Client: The target is an ester cyclase from Actinomycetota, and the site mixes greasy and aromatic side chains with charges of both signs, across helices and loops. How does a nanobody cover the former while accommodating the latter?

Target sequence: MSEQNKALVRKYYEEVINGRNLDAVVDYFADERIVEGVRRGCFSYFTAFPDLHVSLDELIAEGTAVFLRSTLTGTHDGEYKGIPPTGRHVAAEAGEVFRVADGKFVGYWCLTNVAGLMRQITEEQVAAAAPATV

Starting nanobody: QVQLVESGGGLVQAGGSLRLSCAASGSISSFKLSGWYRQAPGKQRELVATITSGGTTNYADSVKGRFTISRDNAKNTVYLQMNSLKPEDTAVYYCRHETIENGEYGGYWGQGTQVTVSS

Folding the sequences together gives this model.
């Protein structure tokens, strides 16, 4: 049960997220409103970070729940939350809880370190050169 | 209604080149992400290349340096220039466009075009 539930999370990440197959989200999530939210969220990441990759750092299962600690990596090459592309490489941790029933995710919670991600794309950047003072 | 039509596939010898085209009935500038995928017999469909509406590209490692994705908004067309082709590039190639309209994700596929690379 626990190993099957963890395997489902691994398969989801391999096929949908790292495999860029948002059509398949519906095969993993039971609730259509969650499916739509996941597709929109992933799509925004794929456009902002076209080379995005998610590594699965830690999977812990208990009962019907699977906790995932993961790391998103990519290059900021598209607009993200109003910030034009900066070309900076980013890494951000996320925590997720999946609840599994009948081979599908029936509950889903996610917290991504968006503050850290925003800091990486805005921190220590030199402002565009000011016009020469006269 | 979006319709996607691929063309430019065919038989080519290893080391050769092909240019795939994907004509869209809607403006491709309204799609935030466009791309090419391929599927060899008995294998899963895999990403080959993507291009954003802003022109940013991404490539699978297996094609990097050999393939170039581009778009021509005046012709509503996305292209894949494939150089230095290898037998392992043999597959059906699919064009894909993705966007969000009225808060909803939309993804569209073409019918596919066969690319065969002989040794």
């Amino acid at each position: 049960m626990s190993e099957q539930n963890k395997a489902l999370v691994r398969k989801y990440y391999e096929e949908v997220i790292n495999g860029r197959n948002l059509d398949a989200v519906v095969d993993y999530f039971a609730d259509e409103r969650i499916v739509e939210g996941v597709r929109r969220g992933c799509f925004s990441y794929f456009t902002a970070f076209p080379d995005l990759h998610v590594s699965l750092d830690e999977l812990i299962a208990e009962g019907t729940a699977v906790f995932l600690r993961s790391t998103l990596t990519g290059t900021h090459d598209g607009e993200y939350k109003g910030i034009p592309p900066t070309g900076r490489h980013v890494a951000a941790e996320a925590g997720e809880v999946f609840r599994v029933a009948d081979g599908k995710f029936v509950g889903y919670w996610c917290l991504t370190n968006v503050a850290g991600l925003m800091r990486q794309i805005t921190e220590e950047q030199v402002a565009a050169a000011a016009p020469a003072t006269v | 209604q979006v319709q996607l039509v691929e063309s430019g596939g065919g038989l080519v010898q290893a080391g050769g080149s092909l240019r795939l085209s994907c004509a869209a009935s809607g403006s491709i500038s309204s799609f935030k992400l466009s791309g090419w995928y391929r599927q060899a017999p008995g294998k899963q469909r895999e990403l080959v290349a993507t291009i954003t509406s802003g022109g940013t590209t991404n490539y699978a490692d297996s094609v990097k340096g050999r393939f170039t994705i581009s778009r021509d908004n005046a012709k509503n067309t996305v292209y894949l220039q494939m150089n230095s082709l290898k037998p392992e590039d043999t597959a059906v190639y699919y064009c894909r466009h993705e966007t969000i309209e009225n808060g909803e994700y939309g993804g569209y596929w073409g019918q596919g075009t066969q690319v065969t690379v002989s040794s």

Consultant: We can examine that edit by edit. All structures and binding outcomes here are computed, not measured. Numbering runs sequentially along each chain, without an antibody scheme.

Client: Any binding penalty from Y to L at position 105, in the binder's CDR3?

Consultant: Yes, a large predicted penalty. Y105 lies against the target's L22, R39 and F43, while the leucine variant has no reliable placement. Leucine is hydrophobic, but probably cannot replace a broad ring that suits both greasy neighbours and an arginine.

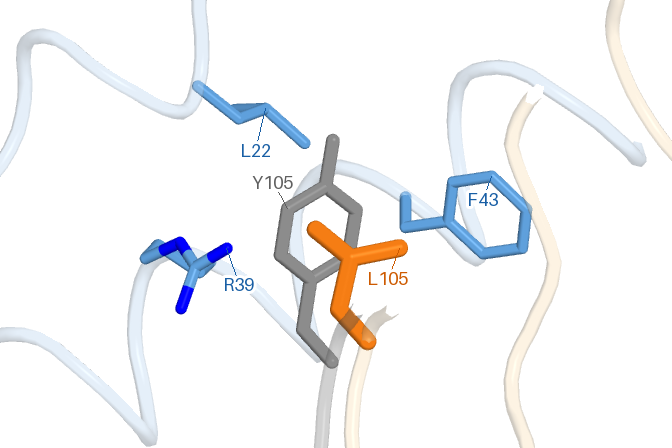
Y to L at position 105 near the target's L22, R39 and F43, with the old side chain gray, the new one orange and target residues blue. These views use one predicted model apiece and draw its polar contacts as dashes; the discussion ignores those that don't recur across predictions.

Client: Does Y to A at position 105 make the association less stable?

Consultant: Yes, much less stable in the prediction, with no dependable binding geometry. A methyl group presumably cannot span the target's L22, R39 and F43.

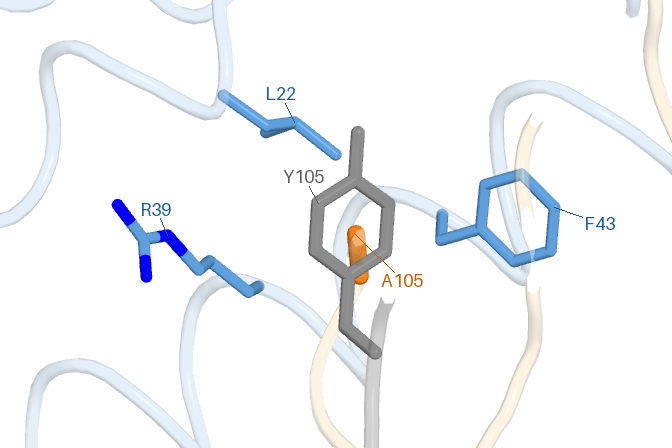
Y to A at position 105, laid onto the earlier pose beside the target's L22, R39 and F43.

Client: Frankly, is Y to T at position 105 bad news?

Consultant: Yes, predicted binding suffers badly, and the docking is uncertain. Threonine keeps a hydroxyl, but on a short branch that probably misses most of what the ring touches.

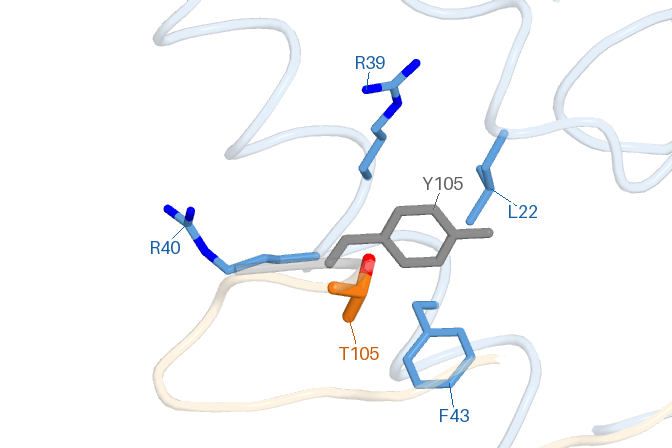
Y to T at position 105, overlaid on the earlier pose with the target's L22, R39, R40 and F43.

Client: What follows from T to R at position 56, in CDR2?

Consultant: Nothing: predicted binding is about the same. Threonine rests on the target's D77 and hydrogen-bonds to its backbone. Arginine trades that bond for a salt bridge to D77 and also touches P50, apparently an even exchange. T56 stays.

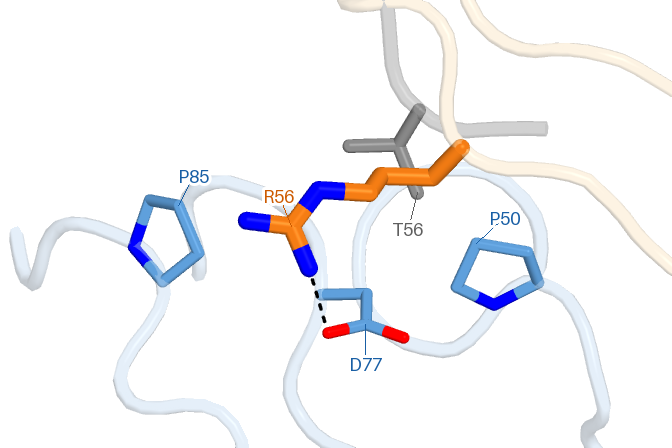
T to R at position 56 with the target's P50, D77 and P85.

Client: Is the interaction likely to be reinforced by R to T at position 96, in CDR3?

Consultant: No, it is predicted to be severely undermined. R96 forms a salt bridge with the target's D23. Short, neutral threonine cannot, which may be why the variant finds no convincing position.

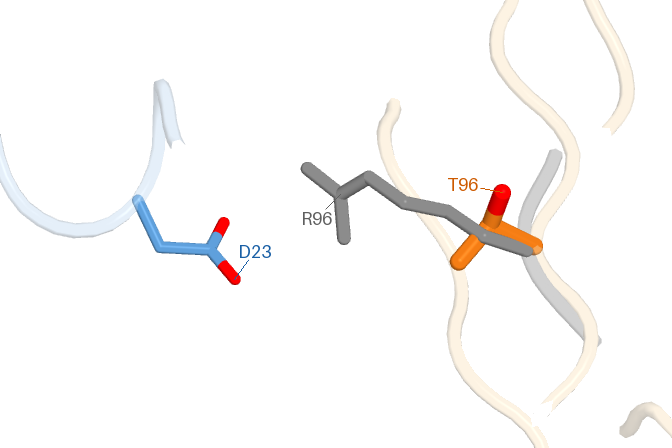
R to T at position 96, superimposed on the earlier pose near the target's D23.

Client: Any cost to Y to G at position 105?

Consultant: Yes, a heavy predicted cost, with the complex left poorly defined. Glycine offers the target's L22, R39 and F43 no side chain and may also loosen the loop.

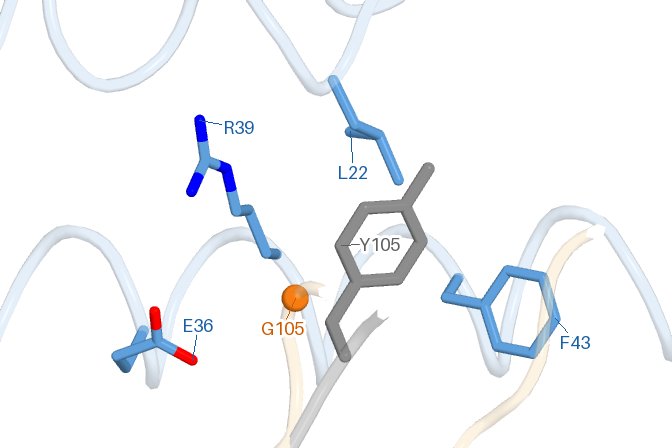
Y to G at position 105, laid onto the earlier pose with the target's L22, E36, R39 and F43.

Client: Does Y to F at position 105 destabilize the association?

Consultant: Yes, sharply, according to the prediction, and no trustworthy arrangement emerges. Phenylalanine lacks only the hydroxyl, so a ring alone seems insufficient. The tyrosine's contacts include no hydrogen bond from that hydroxyl to the target, so they don't explain the loss.

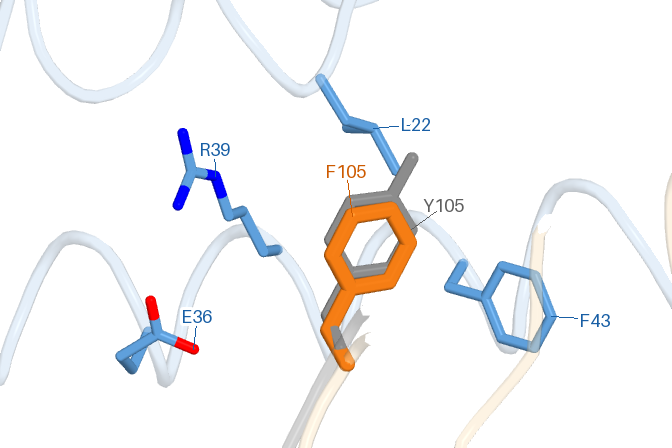
Y to F at position 105 beside the target's L22, E36, R39 and F43.

Client: Is Y to S at position 105 bad news for binding?

Consultant: Yes, predicted binding falls steeply, and the placement is unreliable. Serine supplies a hydroxyl without the ring. Together with phenylalanine, this suggests that the position needs the whole tyrosine.

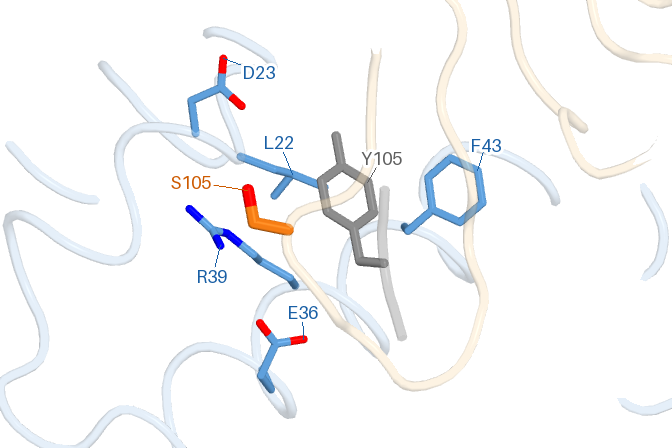
Y to S at position 105, overlaid on the earlier pose with the target's L22, D23, R39 and F43.

Client: A verdict on the effect of E to W at position 98, in CDR3?

Consultant: Decline, and a large one as modelled. E98 lies against the target's F43, whereas the tryptophan variant has no settled fit. An indole could suit an aromatic neighbour, but may be too bulky here.

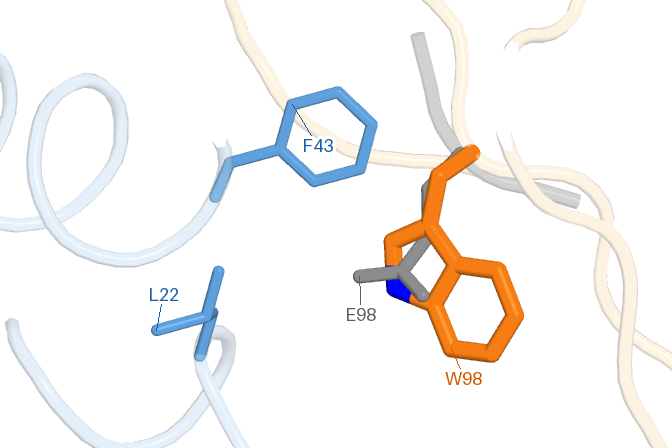
E to W at position 98, superimposed on the earlier pose near the target's L22 and F43.

Client: Is T to M at position 99, also in CDR3, likely to reinforce the interaction?

Consultant: Yes, the prediction has it reinforced. Both residues only graze the target's F43, so direct contact doesn't explain the gain. The binder's E104 now meets the target's E36, hinting that the loop settles differently. This becomes the best design so far, and M99 carries forward.

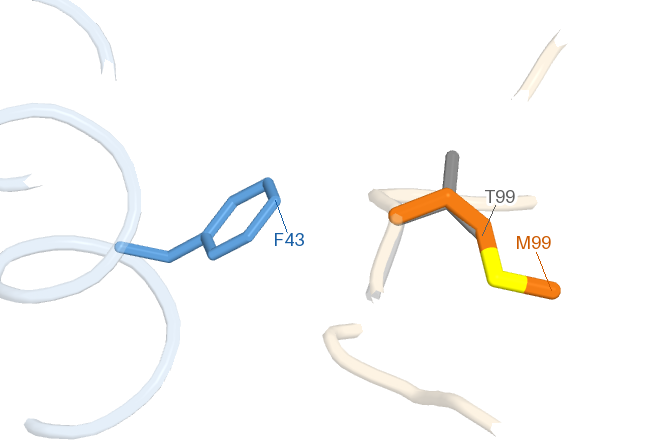
T to M at position 99 near the target's F43.

Client: On that design, any penalty from N to G at position 58, in CDR2?

Consultant: Yes, a large one in the prediction. N58 hydrogen-bonds to the backbone of the target's P50 and nestles against P50 and D51. Glycine merely brushes P50, and losing that polar foothold probably accounts for the drop.

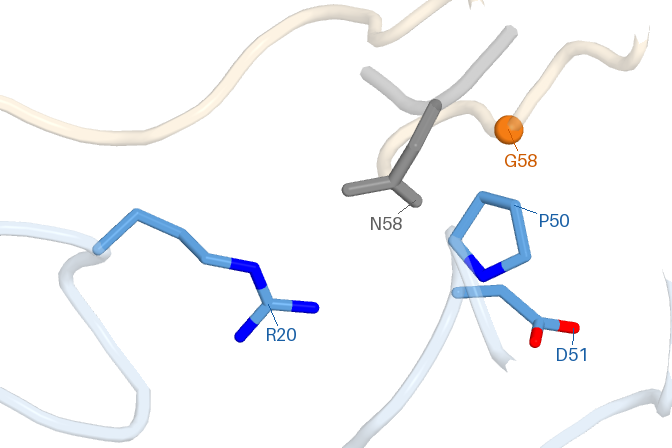
N to G at position 58 with the target's R20, P50 and D51.

Client: Does N to D at position 58 leave the association less stable?

Consultant: Yes, far less stable as computed, with no credible docking. Aspartate keeps the shape, but cannot donate a side-chain hydrogen bond to the target's P50 carbonyl, and its charge may repel D51.

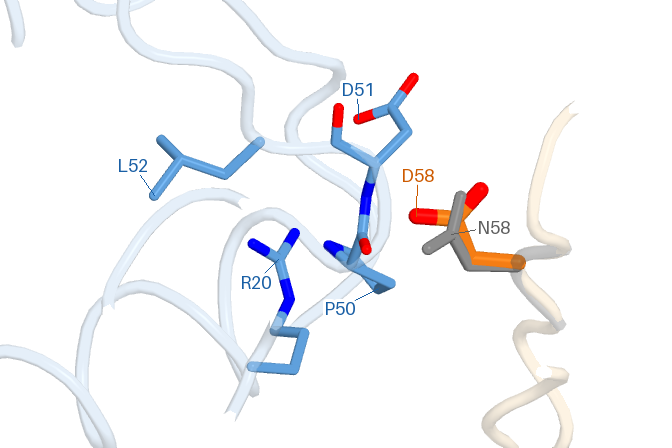
N to D at position 58, laid onto the earlier pose beside the target's R20, P50 and D51.

Client: Honestly, is Y to R at position 105 bad news?

Consultant: Yes, predicted binding suffers greatly. In the best design so far, Y105 adds a backbone hydrogen bond to the target's E36 to its packing. The arginine variant cannot be placed with confidence; it lacks the tyrosine's shape and may be repelled by the target's R39.

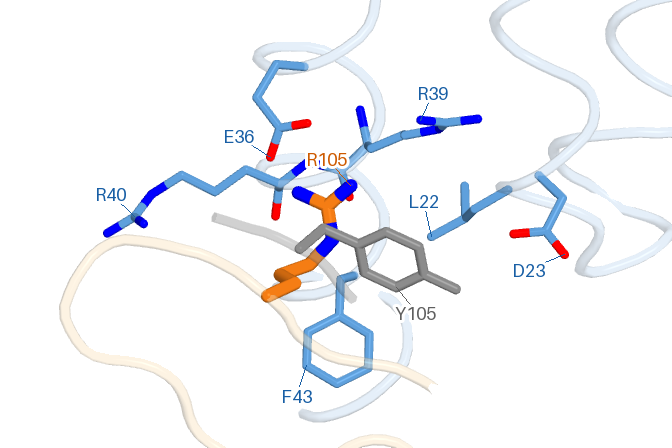
Y to R at position 105, overlaid on the earlier pose with the target's L22, E36, R39 and F43.

Client: Sum up K to Y at position 32, in CDR1.

Consultant: Decline, predicted to be steep. K32 leans on the target's F43, plausibly through its flexible carbon chain. The tyrosine variant's position is uncertain, and a rigid ring may not fit that space.

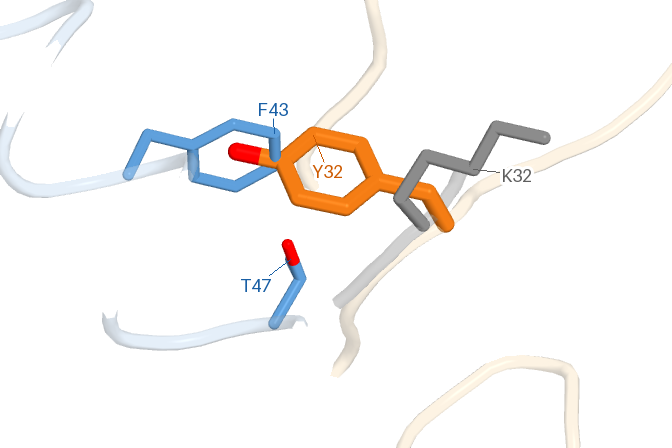
K to Y at position 32, superimposed on the earlier pose near the target's F43 and T47.

Client: Is I to Y at position 100, in CDR3, likely to strengthen the interaction?

Consultant: No, it is predicted to weaken it greatly. Tyrosine touches the target's R40 and F43 just as isoleucine does, but the binder's E104 and Y105 lose their contacts with the target's E36. The larger ring may push the loop out of place.

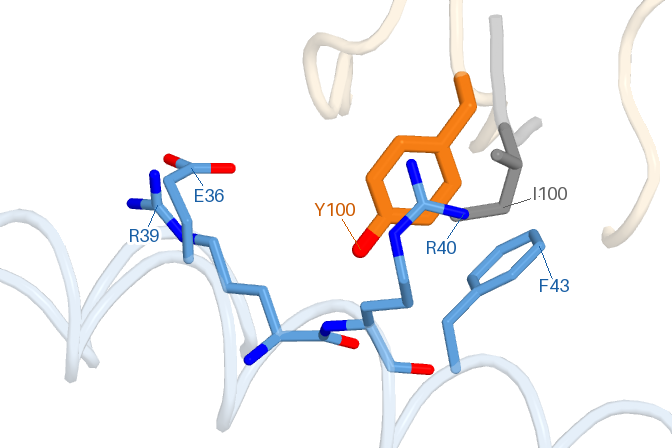
I to Y at position 100 with the target's E36, R39, R40 and F43.

Client: Any binding penalty from L to I at position 33, in CDR1?

Consultant: None; it is a predicted bonus. Leucine touches the target's F43, while isoleucine reaches F46 too. The binder's T56 loses its hydrogen bond to the target's D77 backbone, but the wider hydrophobic contact seems to outweigh that. I33 is kept.

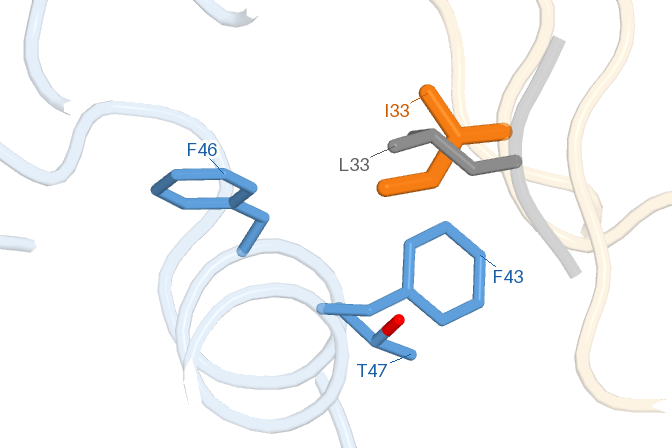
L to I at position 33 beside the target's F43, F46 and T47.

Client: Which design is best overall?

Consultant: The one combining T to M at position 99 with L to I at position 33. It is predicted to bind far better than the start, with moderate confidence in the interface.

Final sequence: QVQLVESGGGLVQAGGSLRLSCAASGSISSFKISGWYRQAPGKQRELVATITSGGTTNYADSVKGRFTISRDNAKNTVYLQMNSLKPEDTAVYYCRHEMIENGEYGGYWGQGTQVTVSS

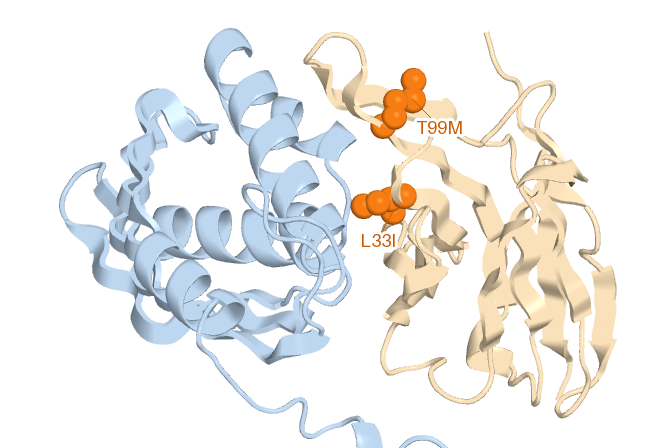
The final complex, with the target pale blue, the binder pale orange and the side chains changed from the start as orange spheres.

Client: So what does this target want?

Consultant: The predictions favor a close fit around its F43, made by the binder's K32, I33, E98, I100 and Y105. They favor tyrosine specifically at 105, compact branched hydrophobes at 33 and 100, and methionine over threonine at 99, perhaps for loop shape.

Around that patch, they favor the binder's positive R96 opposite the target's D23 and the neutral amide of N58 beside P50 and D51. Binder position 56 tolerates threonine or arginine. The framework's Y37 and W109, untested here, hydrogen-bond to the target's R20 backbone and D23, respectively.

The predictions argue against replacing the binder's Y105, removing the charge at 96, or putting glycine or an acid at 58. They also disfavor large aromatics at 32, 98 and 100, even though each borders the target's aromatic F43.